The target is a DUF6504 domain-containing protein from Bacteria candidate phyla.

Target sequence: MDKKEKFVSESITPVTGTFDTGAMARGEPGLPAQFVWRETKYSVTKILDKWKESSPCKSGGKEKYVRKHWYKIETKSGEIMNIYFERKSLPRGQRKIRWWLYSIIEE

Starting nanobody, numbered sequentially along the chain: QVQLQESGGGLVQAGGSLRLSCAASGSITSLDIMGWYRQAPGKQRELVAVIEIGKAAQADSVKGRFTISRDNAKNTVYLQMDSLRPEDTAVYYCNAFVLTEDQWEYWGQGTQVTVSS

This is the structural model for those sequences.
Amino acid sequence: MDKKEKFVSESITPVTGTFDTGAMARGEPGLPAQFVWRETKYSVTKILDKWKESSPCKSGGKEKYVRKHWYKIETKSGEIMNIYFERKSLPRGQRKIRWWLYSIIEE
Amino acid sequence: QVQLQESGGGLVQAGGSLRLSCAASGSITSLDIMGWYRQAPGKQRELVAVIEIGKAAQADSVKGRFTISRDNAKNTVYLQMDSLRPEDTAVYYCNAFVLTEDQWEYWGQGTQVTVSS
């Protein structure tokens, strides 16, 4: 059985009421237990791995400092997904937050 | 667009209580998560408490002393602060996320809380 990683790189919509507020209180993004991708609702049953990705600031100009919080998760229907959370600073102090489906591991 | 306005800050003696309010106004379709952060001089802004519909959590440093609640009909979030300590002195900021399109995080301008010993 060959496992293949299919790259997606699309946003997902967290389901309201399913955020992990306890994790948020510890300074984490608060992975939603349910989210919608391409009109299908997915339920997270297990977090298989998590890690952080940071970019250092470069001197000599304004560059965005981007932090991504990665989660490898298993869904109720058996998919293995790599998802991440990022927060981008925008002009005038506005911030855009996003959850992204990066890839799916298929059998 | 959503605007957040904090109120209820001020000066209080150690051991006292304050109640902060944050009212949201503007073009509100939903406010999925609301919370309170604080920033003391020389320190990074830190989460104090967060609430989603029916679920709340507080940072360990304020558990048992601070309680977050919200009135969804009024688009208002509250922070009840009891047993205040000088180390709770900070500017307190209200925060809200609109998650139906995952686009925006909104902040208030902050309200000063000063706890004297």

All structures and outcomes here are computed predictions, with no binding measured.

## Trial 1: Phe97Leu, Asp102Gly

In the binder's CDR3, Phe97 rests against target Ile97, and Asp102 grazes target Lys96, Ile97 and Arg98. With both swaps, the design is a comparable predicted binder, so the parent (the best design so far) stays. Leu97 only brushes target Phe19 and Gly102 has no stable contact, but binder Gln103 now meets target Pro14, perhaps compensating.

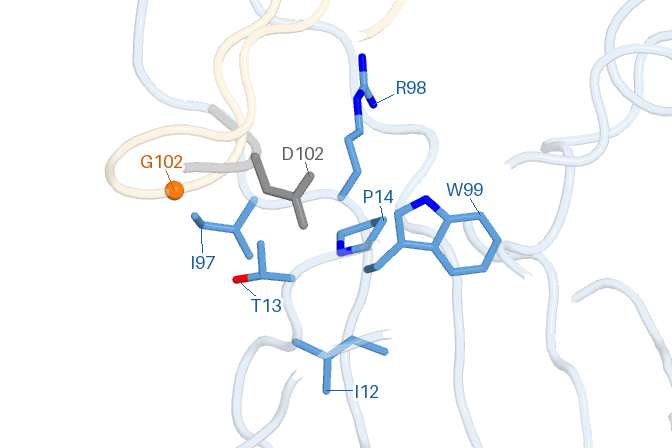
Asp102Gly near target Ile97 and Arg98, with the old side chain gray, the new one orange and target residues blue. Here and below, any dashes link polar atoms that lie close in one sampled model; some don't hold up in repeat predictions, and the text doesn't count them.

## Trial 2: Ala57Gly

Ala57 in CDR2 sits against target Thr21. The swap gives a poorer predicted binder and is dropped. No reliable pose emerges; losing the methyl group may remove a useful contact or loosen the backbone.

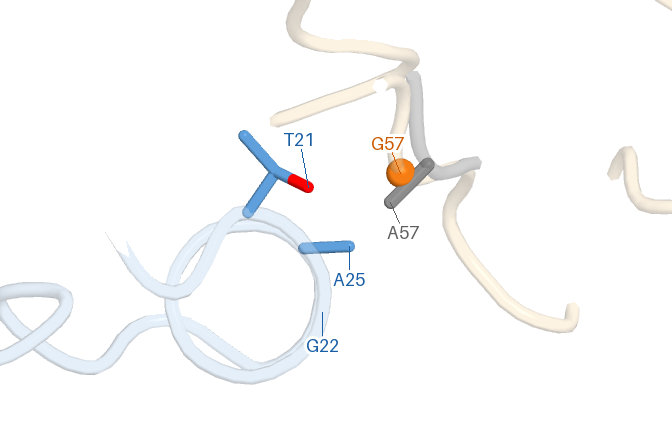
Ala57Gly beside target Thr21, Gly22 and Ala25.

## Trial 3: Phe97Ile, Leu99Asp

Binder Phe97 and Leu99 contact target Ile97 and Phe19, respectively. Predicted binding is about level, and the parent stands. The new isoleucine keeps its contact, while Asp99 finds no lasting partner, suggesting that leucine contributes little here.

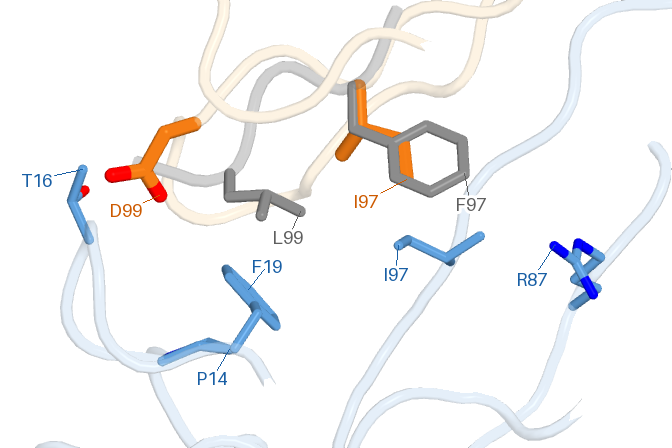
Leu99Asp and Phe97Ile near target Phe19 and Ile97.

## Trial 4: Glu52Val, Thr100Leu

Glu52 in CDR2 lies against target Gly17 and Phe19 and hydrogen-bonds to their backbone; Thr100 in CDR3 skims target Thr13. This pair makes a poorer predicted binder and is discarded. The pose is uncertain. Valine's side chain cannot hydrogen-bond, a plausible cause, though Leu100 may share the blame.

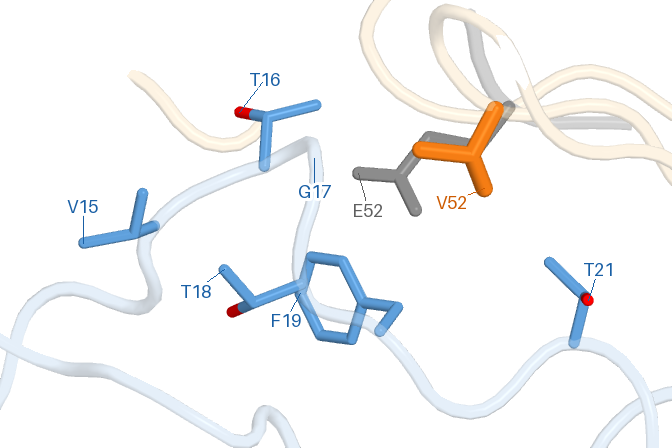
Glu52Val beside target Gly17, Thr18 and Phe19.

## Trial 5: Trp104Arg

Trp104 in CDR3 leans on target Leu90 and Gln94. The variant is neither a better nor a poorer predicted binder and is not kept. Arg104 lands near the like-charged target Lys96, while binder Gln103 picks up target Pro14. The indole ring seems dispensable.

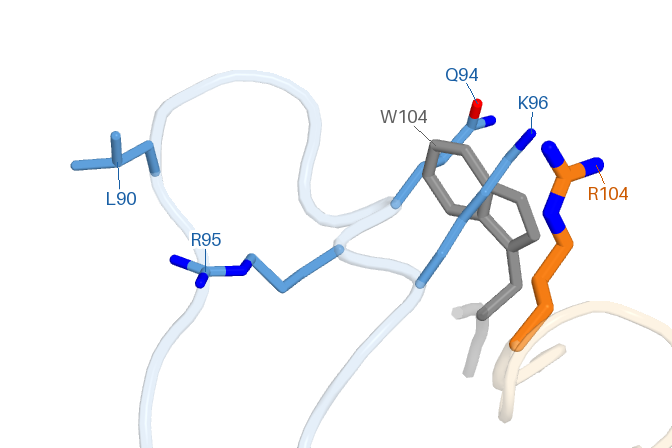
Trp104Arg near target Leu90, Gln94 and Lys96.

## Trial 6: Ala56Arg, Phe97Tyr

Ala56 in CDR2 grazes target Thr21, and binder Phe97 contacts target Ile97. The result is a similar predicted binder, leaving the parent in place. Arg56 stays peripheral, Tyr97 has no steady partner, and binder Trp104 loses target Gln94. Apparently the lost contacts carry little weight.

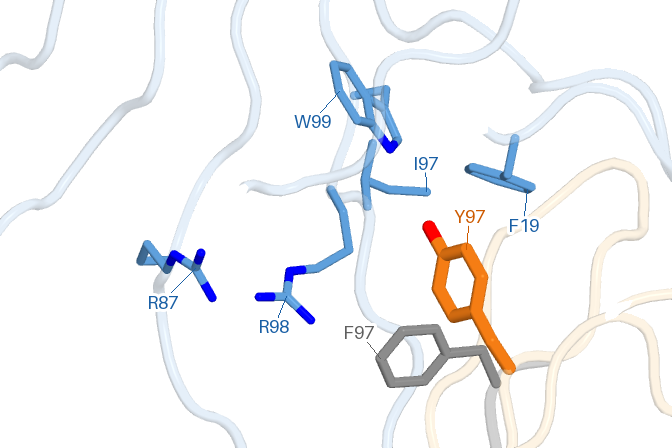
Phe97Tyr near target Phe19 and Ile97.

## Trial 7: Glu52Asp, Trp104Tyr

Binder Glu52 bonds to the backbone of target Gly17 and Phe19, while Trp104 touches target Leu90 and Gln94. Together the swaps yield a better predicted binder, which becomes the parent. Asp52 adds a hydrogen bond to the backbone of target Thr18, binder Ile53 reaches target Gly17, and Tyr104 lies against target Gln94 and Arg95. The shorter acid probably fits the loop's backbone NH groups more closely, though this trial cannot separate the swaps.

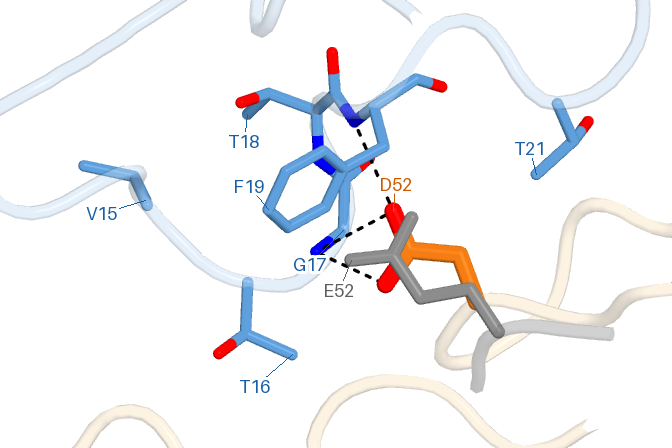
Glu52Asp at the target loop containing Gly17, Thr18 and Phe19.

## Trial 8: Asp52Asn, Lys55Gln

Binder Asp52 holds the backbone of target Gly17 through Phe19, and nearby Lys55 bonds to that of Gly17 and Phe19. Replacing both produces a far poorer predicted binder, so the parent stays. The pose moves: Asn52 has no stable contact, Gln55 hardly reaches target Phe19, and binder Asp32, Ile53 and Leu99 lose contacts with the same loop. Neutralizing both side chains likely undoes an anchor.

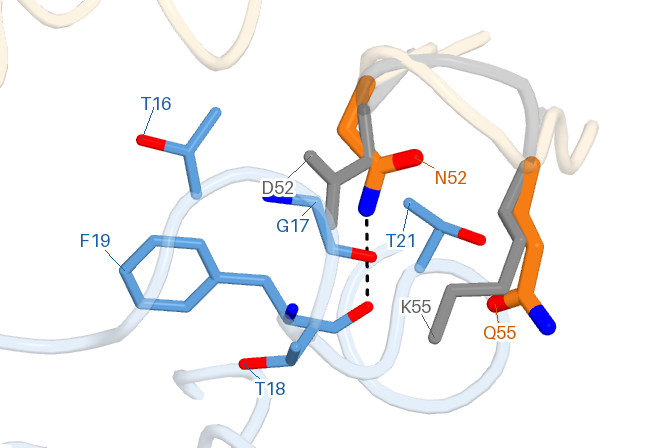
Asp52Asn and Lys55Gln near target Gly17, Thr18 and Phe19.

## Trial 9: Asp32Ser, Leu99Phe

Asp32 in CDR1 hydrogen-bonds to target Thr16, and binder Leu99 now touches target Pro14 and Phe19. The new design is a better predicted binder, and both swaps carry forward. Ser32 only brushes Thr16, while Phe99 keeps leucine's partners. An aromatic ring may cover that nonpolar patch more fully, but either swap could be responsible.

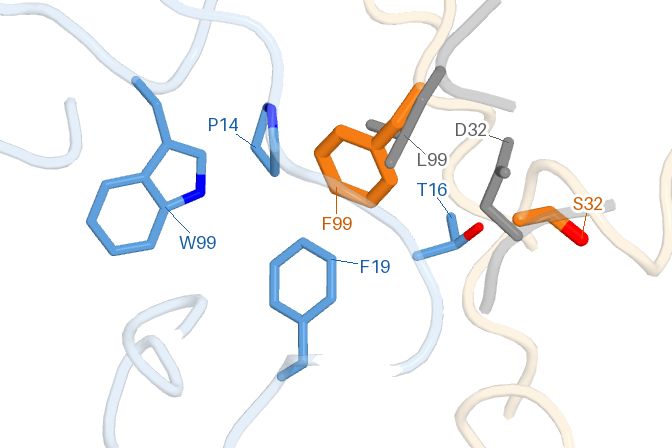
Leu99Phe and Asp32Ser near target Pro14, Thr16 and Phe19.

## Trial 10: Leu31Gln

Leu31 in CDR1 makes glancing contact with target Thr16. Glutamine gives an equivalent predicted binder and is not adopted. Its contact is just as faint, consistent with a position at the rim.

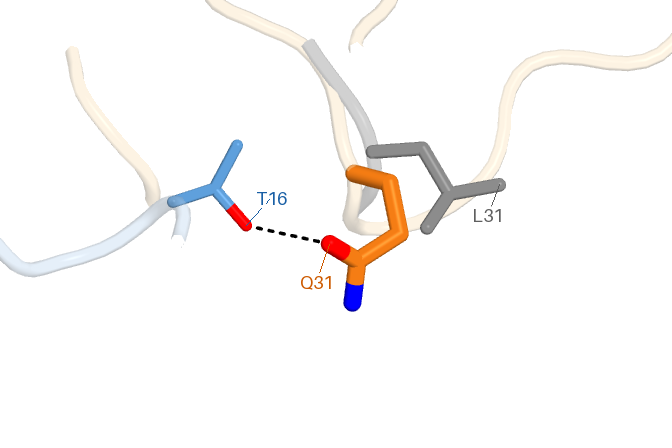
Leu31Gln beside target Thr16.

## Trial 11: Tyr104Trp

Binder Tyr104 rests on target Gln94 and Arg95. Restoring tryptophan leaves predicted binding essentially unchanged, so tyrosine stays. Both rings touch the same residues, which points to Asp52 as the likelier source of the gain in trial 7.

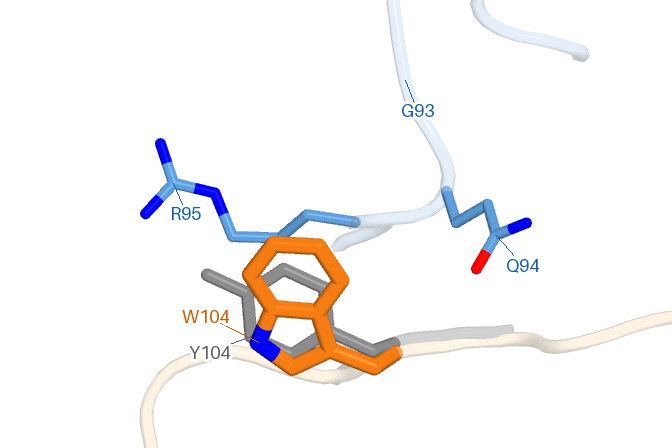
Tyr104Trp beside target Gln94 and Arg95.

## Trial 12: Ile33Pro

Ile33 in CDR1 nestles against target Phe19 and Met24. Proline makes the design a better predicted binder and the new parent. Pro33 keeps both partners, while binder Ser32, Lys55 and Phe97 settle against target Thr16, Thr21 and Met24, respectively. Binder Ile53 loses target Thr16, and Lys55 its bond to target Gly17. The compact, rigid ring may shape CDR1 so that its neighbors seat better.

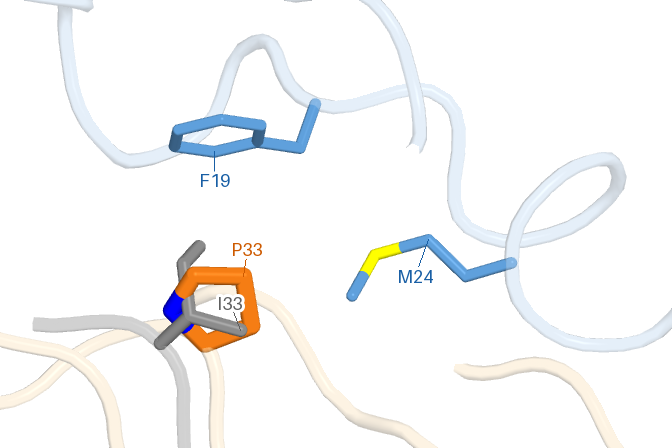
Ile33Pro against target Phe19 and Met24.

## Trial 13: Phe99Asp, Gln103Leu

In this parent, binder Phe99 contacts target Pro14, Phe19, Ile97 and Trp99. Binder Gln103 hydrogen-bonds to the backbone of target Ile12 and Trp99, pairs main chains with Ile97, and touches Arg98. The variant is a poorer predicted binder and is set aside. Asp99 trades the nonpolar patch for a hydrogen bond to target Thr16, and Leu103 retains only its Ile97 contacts. Lost burial, lost amide hydrogen bonds or both could explain the decline.

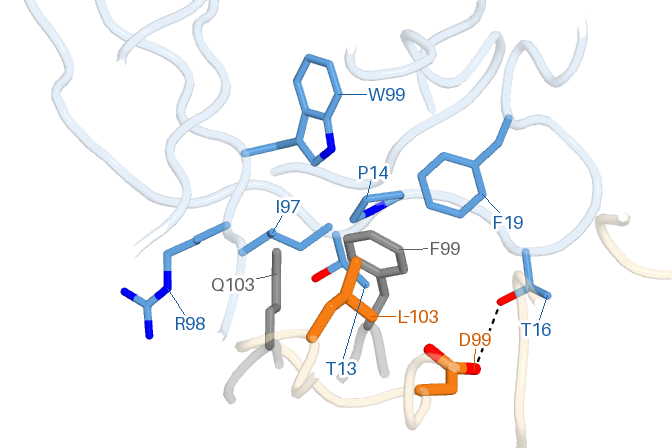
Gln103Leu and Phe99Asp near target Pro14, Phe19, Ile97 and Trp99.

## Trial 14: Asp52Asn

Binder Asp52 still grips the backbone of target Gly17, Thr18 and Phe19. With this swap alone, the design is a much poorer predicted binder, and aspartate stays. Asn52 bonds only to Gly17, and binder Ser32, Pro33 and Lys55 lose target Thr16, Met24 and Thr21, respectively. Since the two side chains are similar in size, the loop probably needs the charged carboxylate, whose oxygens can both accept hydrogen bonds.

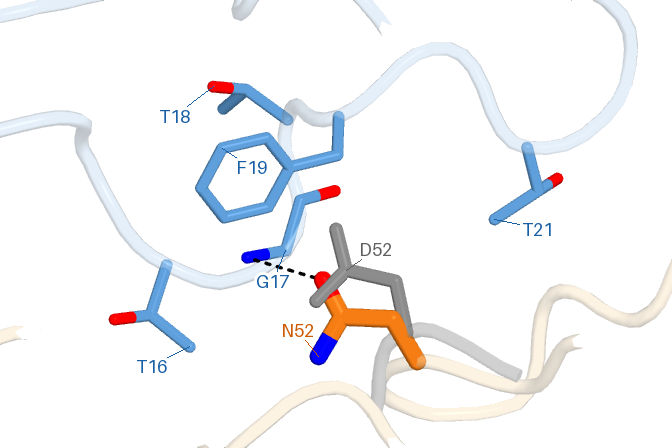
Asp52Asn beside target Gly17, Thr18 and Phe19.

## Trial 15: Gln58Ile, Tyr104Phe

Gln58 in CDR2 skims target Ala25, and binder Tyr104 now lies against target Leu90 and Lys96. These swaps give a predicted binder on par with the parent, which is retained. Ile58 remains marginal and Phe104 keeps only Lys96, so the tyrosine hydroxyl appears unnecessary.

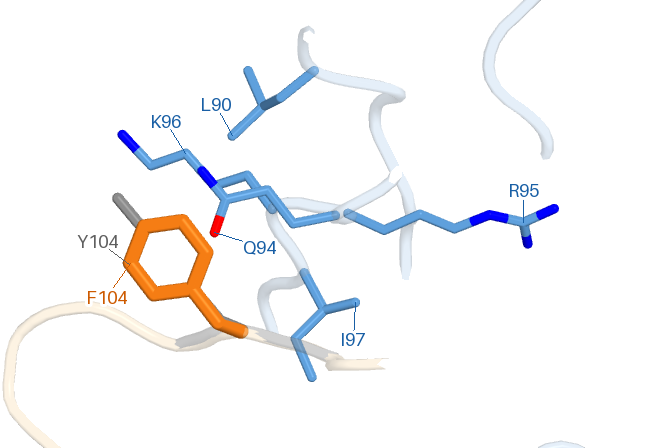
Tyr104Phe near target Leu90 and Lys96.

## Trial 16: Phe99Tyr

Binder Phe99 sits among target Pro14, Phe19, Ile97 and Trp99. Tyrosine makes an evenly matched predicted binder and is not carried forward. It keeps those partners and hydrogen-bonds to target Trp99, but binder Glu101 and Gln103 lose bonds to target Arg98 and Trp99, respectively. The gain and losses may cancel.

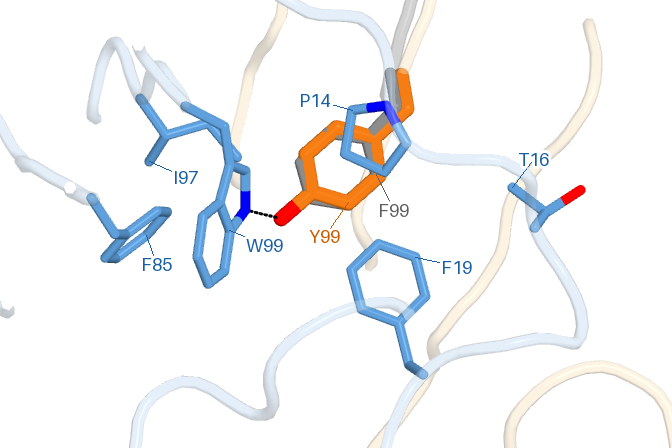
Phe99Tyr among target Pro14, Phe19, Ile97 and Trp99.

## Trial 17: Asp52Lys, Phe99Leu

Binder Asp52 bonds to the backbone of target Gly17 through Phe19, and Phe99 covers the adjacent nonpolar patch. A far poorer predicted binder results, and neither swap is kept. There is no dependable pose to inspect. Lysine cannot accept hydrogen bonds as aspartate does, making it the likelier culprit, though the smaller Leu99 may contribute.

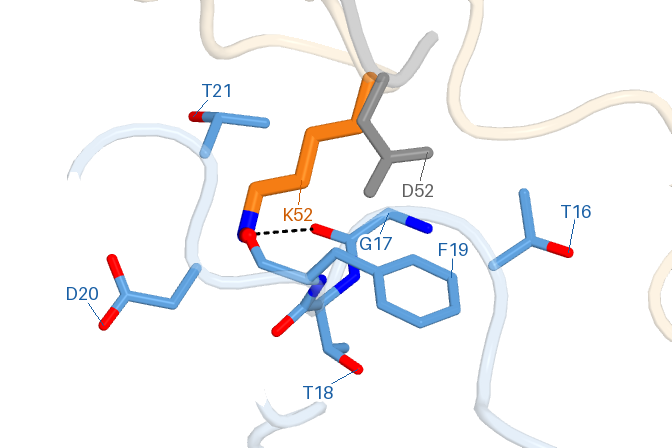
Asp52Lys near target Gly17, Thr18 and Phe19.

## Trial 18: Pro33Ile, Ala56Thr

Binder Pro33 contacts target Phe19 and Met24, while Ala56 brushes target Thr21. The design is a poorer predicted binder, so the parent holds. Both positions keep their partners and binder Ile53 regains target Thr16, but binder Ser32, Lys55 and Phe99 lose target Thr16, Thr21 and Trp99, respectively. This partly reverses trial 12, suggesting that losing proline matters more than adding threonine.

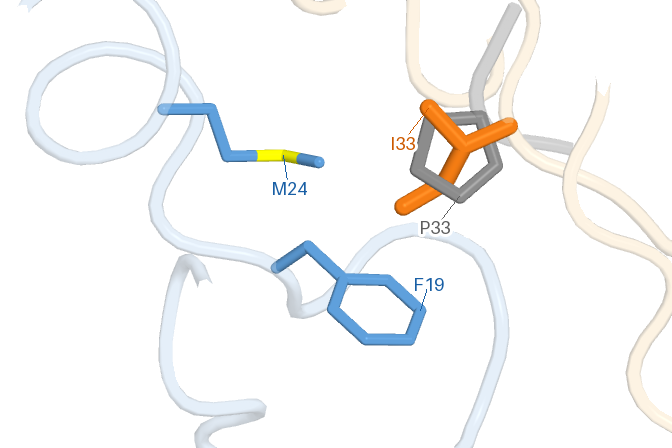
Pro33Ile against target Phe19 and Met24.

## What the target favors

The best design comes from trial 12 and carries Asp32Ser, Ile33Pro, Glu52Asp, Leu99Phe and Trp104Tyr. It is a far better predicted binder than the start, with a confidently modelled interface.

Final sequence: QVQLQESGGGLVQAGGSLRLSCAASGSITSLSPMGWYRQAPGKQRELVAVIDIGKAAQADSVKGRFTISRDNAKNTVYLQMDSLRPEDTAVYYCNAFVFTEDQYEYWGQGTQVTVSS

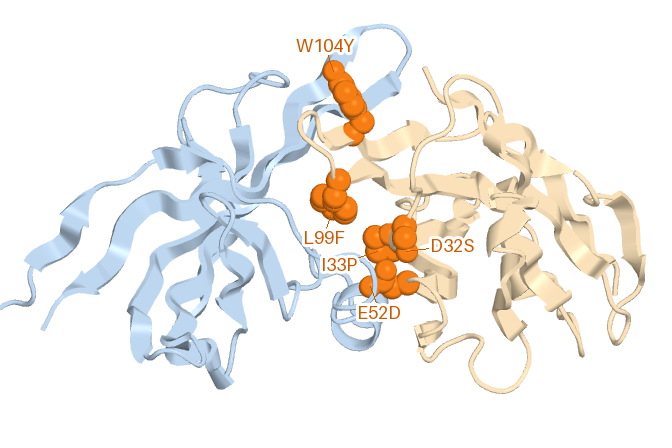
The final complex, with the target pale blue, the binder pale orange and side chains that differ from the start as orange spheres.

The predictions most clearly favor a short acid at binder position 52, facing the backbone of target Gly17 through Phe19. Around it, they favor proline at 33 against target Phe19 and Met24, alanine over glycine at 57 against target Thr21, and probably an aromatic ring at 99, either phenylalanine or tyrosine.

The modelled CDR3 also runs along the target's Arg95 to Trp99 strand. Binder Glu101, Gln103 and Glu105 make main-chain bonds there, while Asp102 and Glu105 form salt bridges with target Arg98 and Arg87, respectively, although none of these contacts is tested alone. Binder positions 31 and 104 appear tolerant, as do 56, 58 and 97 in paired swaps.

Above all, the predictions argue against a neutral or positive side chain at binder position 52, even the similarly shaped asparagine. They also discourage giving up Pro33, trimming Ala57, or removing the ring at 99 together with the amide at 103.